A glutamine on a strand of large ribosomal subunit protein bL25, from Planctomycetota, lay where both helices of a 67-residue minibinder met the target. Around it were nonpolar side chains, histidines and a run of acidic residues. All structures and binding outcomes here were computed from modelled complexes, and none was measured.

Target sequence: MSKQELILKAQTRSERGKKSNAKLRKQGSIPAIIYGHKKEPQALVLNEHDFIEVLHYGKKLMDIVVDGKPDKFLLKEIQYDHLGKKMIHVDFVRVDLSEKVTVTVPLVFKGTAVGTTEGGVTEEHLDSIEIECLVTEIPESIDVSIKGLKIGEFMHVKDIVIPAGMKLVTDPELLLIACKEPVEMVEPSPEEAALEPTSPEVITERKPKEGEEDEEAAKK

Starting binder: SEDERELARLEAEIASLYDQFLDVVDRMLGEKLSGGEMDRARERLDELHRQMEMVRFRIRKVRKRLQ

Modelled complex:
Amino acid sequence: MSKQELILKAQTRSERGKKSNAKLRKQGSIPAIIYGHKKEPQALVLNEHDFIEVLHYGKKLMDIVVDGKPDKFLLKEIQYDHLGKKMIHVDFVRVDLSEKVTVTVPLVFKGTAVGTTEGGVTEEHLDSIEIECLVTEIPESIDVSIKGLKIGEFMHVKDIVIPAGMKLVTDPELLLIACKEPVEMVEPSPEEAALEPTSPEVITERKPKEGEEDEEAAKK
Amino acid sequence: SEDERELARLEAEIASLYDQFLDVVDRMLGEKLSGGEMDRARERLDELHRQMEMVRFRIRKVRKRLQ
């Protein structure tokens, strides 16, 4: 076990669609697909517990046995539910070890922002980015130092230091992280509250006279 | 509240995106696509993945404000 090879077992499936996928999840399975290299896509079923075990190692290049036939596949994406907790679908891509691929890599923010020590609060706007790199050089994560981030300052995706040989795919103008003053410590503006009552929707308000439910005249 | 209405809109949006994702997957599995058609389908999956992640992140932010 100290030289453990973590092998994910999968089965092909013929049933597809939203109801079939939901049934698989209730049975402790995750629907998946394999595509790429101009071969026919394959629909798969994974055991959720086994997949979580493999994910613990942090490697995106996985050894998968599909109906008894071993091969290597790249974990491309995991689809999560709207809460971001339950895995609902997994994508794998067939890869050649010499090719470049586009993958999503989590960010790790290192250090404590200077603004935080002065009473600020950091707000993350992204927790991962998409990069293009060699399959064999996919990092588990990308470190982003935030030590120099002051209250009122921002970092954008372009500010991330990307390892050599990799290309940023995510829009470089997207906001990454900001340091702000805490909302409860900033004097709430009475003008902000008053502005809500003057919304243009107040002017076009429907005024149900019949005593029904919709009193959205509150757009004031 | 306005945050609760925003959350409902975002949850509907993610559900719609997931339906679109499944449509692309079903087409890839059930149709004989040319190499160019398959490439476009893969690009559409990548775009849908990006869109769903952005919506999930916005959902997490709105939920933070509600607590």

The first mutant combined binder edits Asp46→Tyr and His49→Asp. Asp46 had formed a salt bridge with target Lys76, while His49 had touched target Glu77 and hydrogen-bonded to Gln79 and Asp91. The result was a looser predicted binder than the start, with no reliable pose. A lost salt bridge or a new carboxylate among acids could have been responsible.

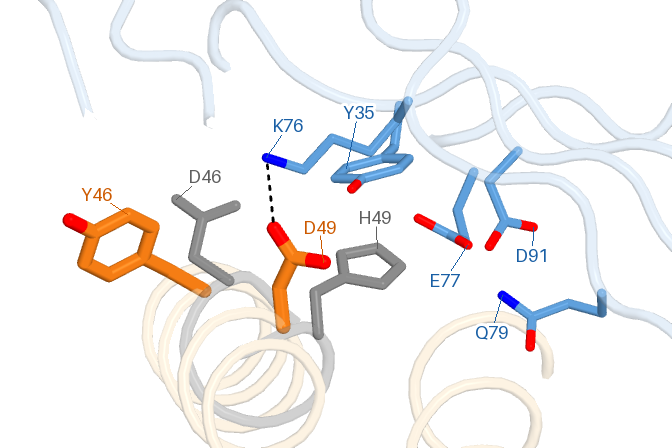
His49→Asp and Asp46→Tyr near target Lys76, Glu77, Gln79 and Asp91, with old side chains gray, new ones orange and target residues blue. Dashes in these pictures mark polar contacts in a single prediction; a bond that most other predictions lack is treated as absent in the text.

Tyr18→Val came with Leu29→Asp. Tyr18 had hydrogen-bonded to target Arg25 and rested on Ile88; Leu29 had nestled among target Arg16, Ile33, Pro41, Gln42 and Ala43. Predicted binding weakened. The complex could not be modelled confidently, though burying a charge in Leu29's largely nonpolar niche was a plausible cost.

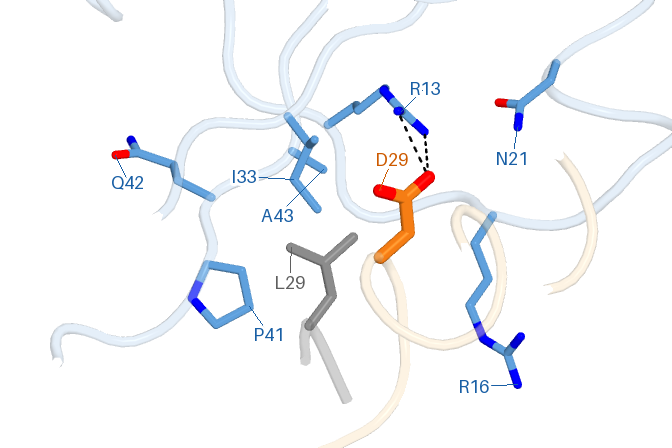
Leu29→Asp among target Arg16, Ile33, Pro41, Gln42 and Ala43.

Met52→Leu altered a second-helix residue lying against target Gln79. There was reason to expect neither stronger nor weaker binding. Leucine only grazed Gln79, and binder Arg56 gained a salt bridge to target Glu77, perhaps an even exchange.

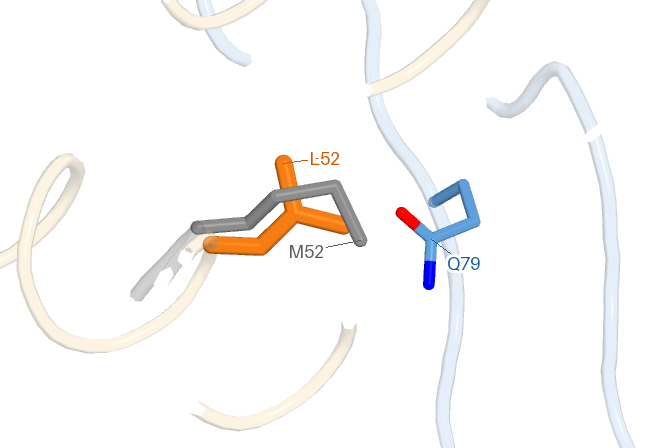
Met52→Leu beside target Gln79.

Phe21→Ile and Asp46→Leu replaced a ring lying on target Gln79, His89 and Asp91 and the acid paired with target Lys76. They made for a worse predicted binder, so the start remained the running best. Without a dependable pose, the contacts offered no way to divide the blame.

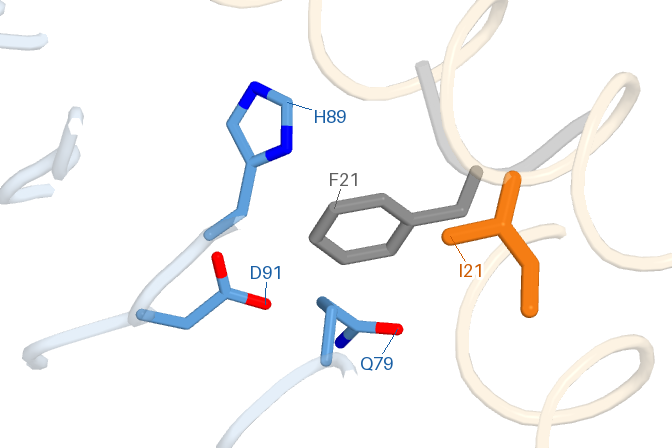
Phe21→Ile beside target Gln79, His89 and Asp91.

Tyr18→Met changed the first-helix residue that reached target Arg25 and Ile88. The prediction was a probable gain in affinity, and this mutant became the running best. Methionine gave up the Arg25 hydrogen bond, kept Ile88 and added target Gln79. The pose shifted, bringing binder Leu22 and Val25 onto target His89. A flexible nonpolar chain may have let the helix settle more snugly.

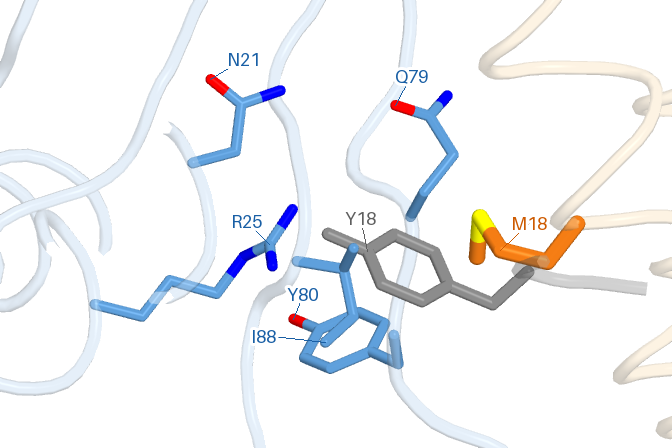
Tyr18→Met near target Arg25, Gln79 and Ile88.

Leu22→Trp enlarged a side chain now resting on target His89. The mutant was predicted to bind far more loosely than the running best. Tryptophan kept His89, but binder Glu11, Met18 and Val25 lost contact with target His82, Gln79 and His89, respectively. Its bulk probably disturbed the seating of the first helix.

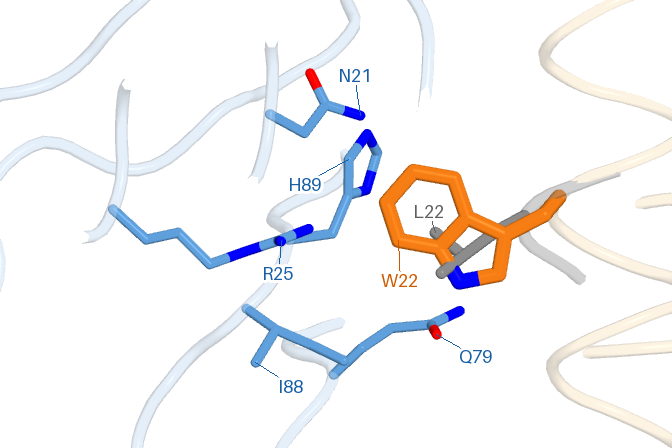
Leu22→Trp near target Arg25, Ile88 and His89.

Phe21→Tyr added a hydroxyl to the ring touching target Gln79. Computed binding was essentially unchanged, and the running best stood. Tyrosine hydrogen-bonded to target Asp91, while binder Met18 slipped off target Ile88, possibly cancelling the benefit.

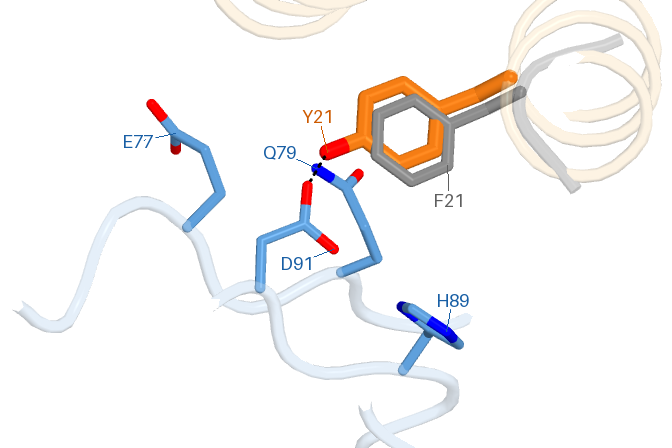
Phe21→Tyr near target Glu77, Gln79, His89 and Asp91.

Leu22→Tyr and Leu66→Tyr replaced one leucine on target His89 and another with no lasting target contact. There was reason to expect much weaker binding. Tyr22 kept His89 and hydrogen-bonded to target Arg25 and the Ile88 backbone, while Tyr66 stayed free. Binder Val25 again lost His89, suggesting that a ring at position 22 fitted poorly despite the new bonds, although Tyr66 was not tested separately.

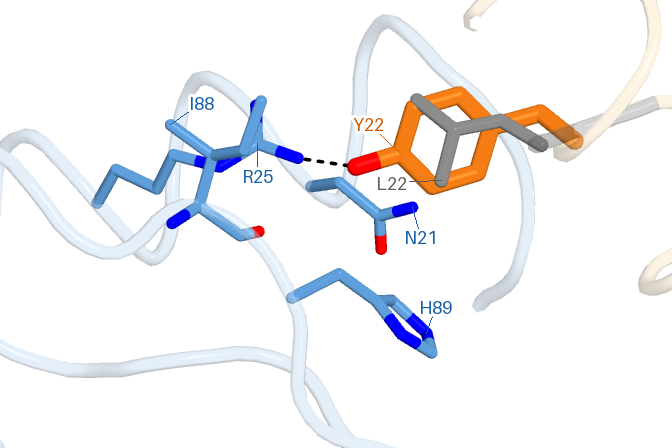
Leu22→Tyr near target Asn21, Arg25, Ile88 and His89.

Leu22→Val shortened the same contact with target His89, and Gln67→Met changed the binder's unengaged last residue. The pair made for a far worse predicted binder. The pose moved, and valine left His89, only brushing target Lys18 and Asn21; Met67 found no steady partner. Together with the aromatic mutants, this suggested that position 22 needed leucine's particular size and shape.

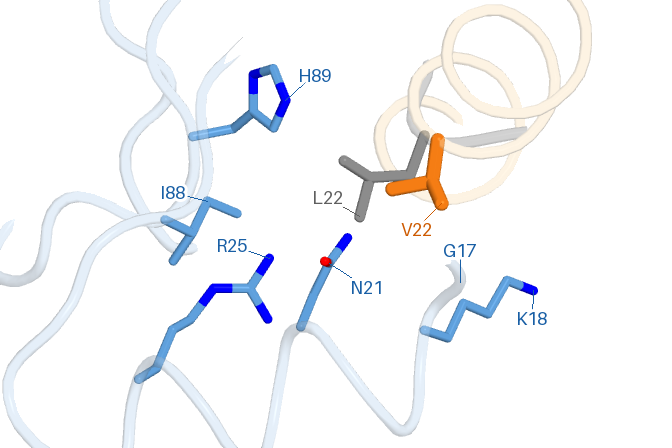
Leu22→Val near target Lys18, Asn21 and His89.

Phe21→Lys put a positive charge in place of the ring on target Gln79. The models indicated probably no real difference in affinity, and the edit was not kept. Lysine still lay along Gln79 and formed a salt bridge with target Asp91, which may have made up for the missing ring.

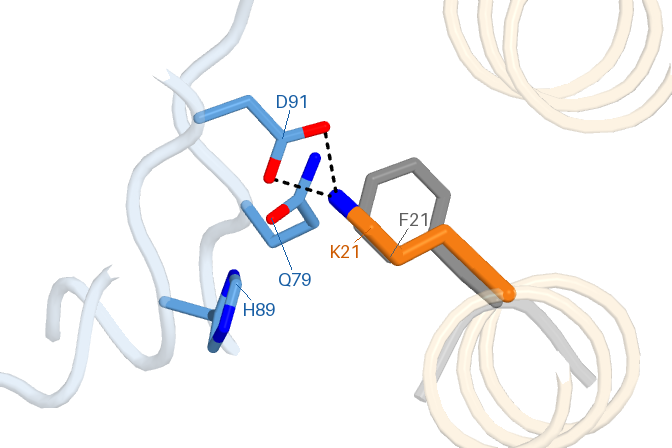
Phe21→Lys beside target Gln79, His89 and Asp91.

Arg50→Glu and Arg60→Ile removed second-helix arginines paired with target Glu130 and Asp127, respectively. The result was a much looser predicted binder than the running best. No trustworthy pose emerged, but losing positive charge and adding an acid opposite this acidic surface was a likely cause.

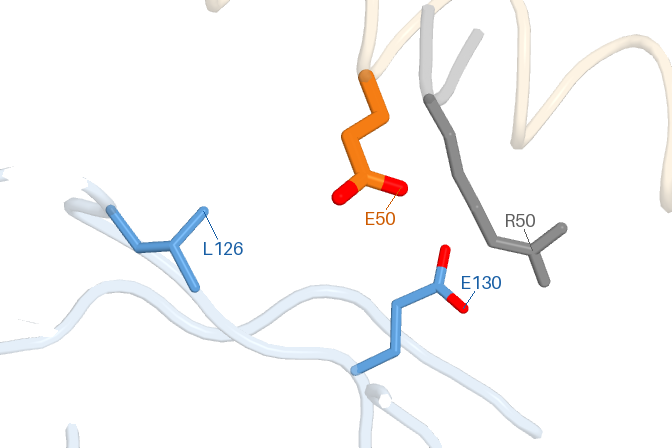
Arg50→Glu near target Leu126 and Glu130.

Ile14→His was combined with Phe21→Tyr, at first-helix positions touching target His82 and Gln79, respectively. Predicted binding improved greatly, and both edits joined Met18 in the running best. His14 touched target Asp81 as well as His82, Tyr21 hydrogen-bonded to target Gln79 and Asp91, and binder Arg56 reached target His82 and Gly84. Since Tyr21 alone had been neutral, the gain apparently required His14, by itself or in concert with the tyrosine. A polar ring may have suited that polar loop better than isoleucine.

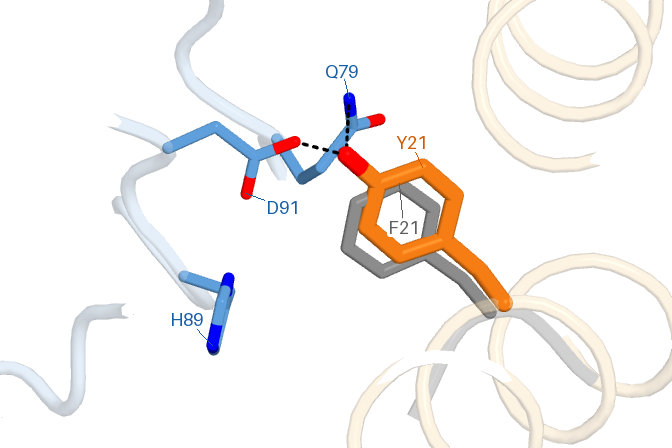
Phe21→Tyr beside target Gln79, His89 and Asp91.

Glu2→Asp shortened an acid near the binder's amino terminus that had no stable partner on the target. Binding was expected to be neither stronger nor weaker, and the edit was left behind. Aspartate was equally unengaged, which probably explained the result.

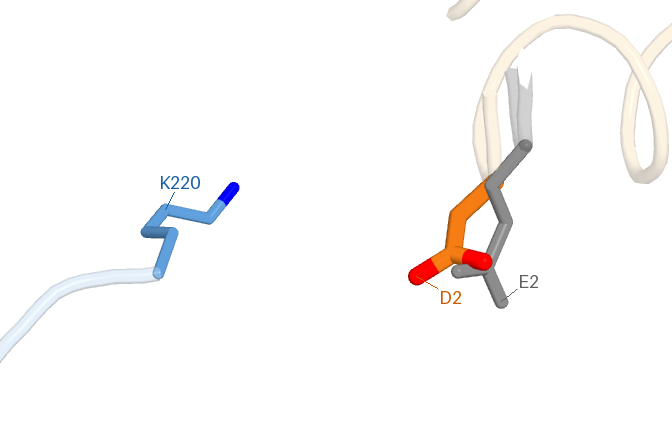
Glu2→Asp shown with target Lys220.

Met52→Leu and Glu53→Arg changed second-helix neighbors: Met52 had skimmed target Gln79, and Glu53 had sat near the like charge of target Asp127. They made for a better predicted binder, which became the running best. Leu52 settled against Gln79, while Arg53 formed salt bridges with target Glu77 and Glu130 and hydrogen-bonded to Thr104. Turning repulsion into attraction seemed the likelier cause, although Leu52 had been tested alone only in the starting binder and Arg53 was never isolated.

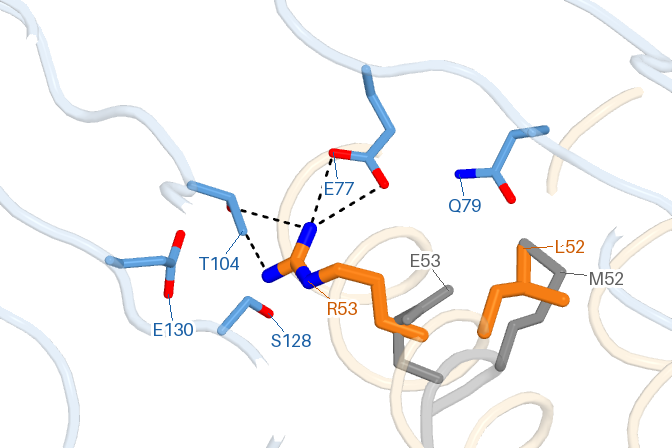
Glu53→Arg and Met52→Leu near target Glu77, Gln79, Thr104 and Glu130.

Leu45→Ala and Phe57→Pro replaced a leucine on target Tyr35 and a ring spanning target Glu124 through Asp127. The computed verdict was a probable large loss in affinity. Ala45 made no lasting contact, and Pro57 reached only target His125. Both edits removed nonpolar surface, and proline may also have distorted the second helix.

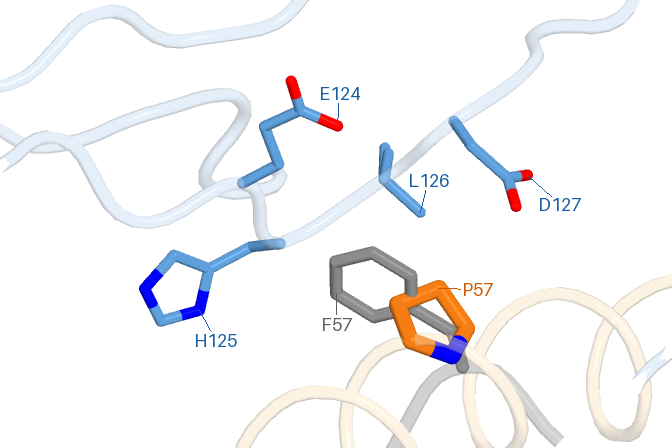
Phe57→Pro beside target Glu124, His125, Leu126 and Asp127.

Tyr21→Leu came with Arg53→Lys. Tyr21 had been hydrogen-bonding to target His89 and Asp91, and Arg53 had linked target Glu77, Thr104 and Glu130. The mutant was predicted to bind more loosely than the running best. Leucine touched only target Gln79, while lysine kept Glu77 and Thr104 but lost Glu130. Either the missing hydroxyl-bearing ring or lysine's smaller charged group could have accounted for the decline.

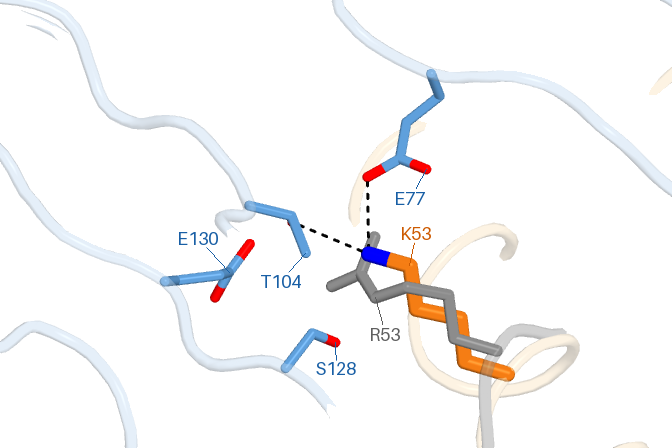
Arg53→Lys near target Glu77, Thr104 and Glu130.

His14→Arg changed a residue that lay against target Asp81 and His82 and by then hydrogen-bonded to the Tyr80 backbone. Predicted binding stayed about level, so histidine was retained. Arginine preserved those contacts and added a bond to the Asp81 backbone, but binder Glu11 and Ile59 left target His82. The gains and losses may have balanced.

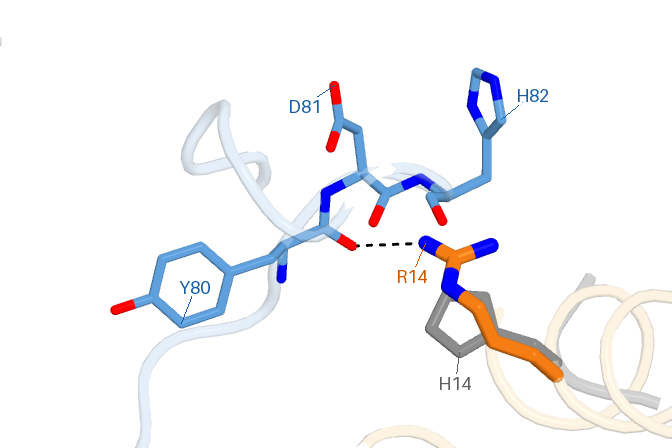
His14→Arg beside target Tyr80, Asp81 and His82.

The best design overall carried Ile14→His, Tyr18→Met, Phe21→Tyr, Met52→Leu and Glu53→Arg. Its interface was modelled with confidence, and it was predicted to bind far better than the start.

Final binder: SEDERELARLEAEHASLMDQYLDVVDRMLGEKLSGGEMDRARERLDELHRQLRMVRFRIRKVRKRLQ

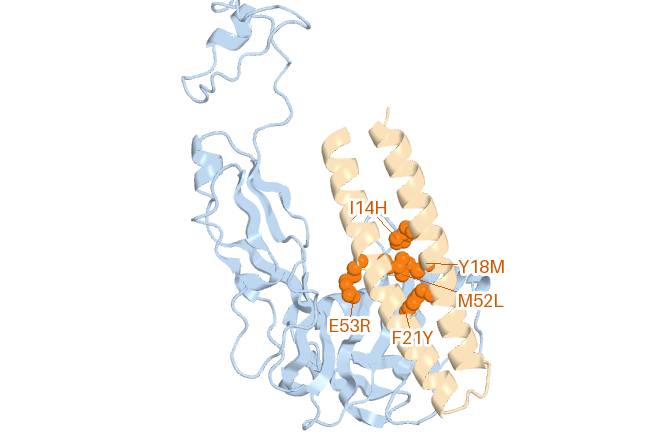
The whole final complex, with the target pale blue, the binder pale orange and side chains that differ from the start as orange spheres.

On the binder's first helix, the predictions favored histidine or arginine at position 14 against the target's Tyr80 to His82 loop, methionine at 18 on target Gln79 and Ile88, and leucine at 22 on target His89. Position 21 tolerated phenylalanine, tyrosine or lysine, with tyrosine bonding to target Asp91 in the best design. Binder Leu29, Leu45 and Phe57 supplied nonpolar contacts around target Ile33, Tyr35 and His125, respectively, though each was tested only in a double mutant.

On the second helix, the predictions favored keeping His49 near target Asp91 and presenting arginines at 50, 53 and 60 to the acidic surface of target Glu77, Asp127 and Glu130, again on evidence from paired edits. Position 52 accepted methionine or leucine. Both mutants that replaced binder Asp46 fared worse, although its salt bridge was absent from the final interface. The predictions argued against aromatic residues or valine at 22, acids at 29, 49 or 50, and trimming the nonpolar anchors or placing proline within the helix.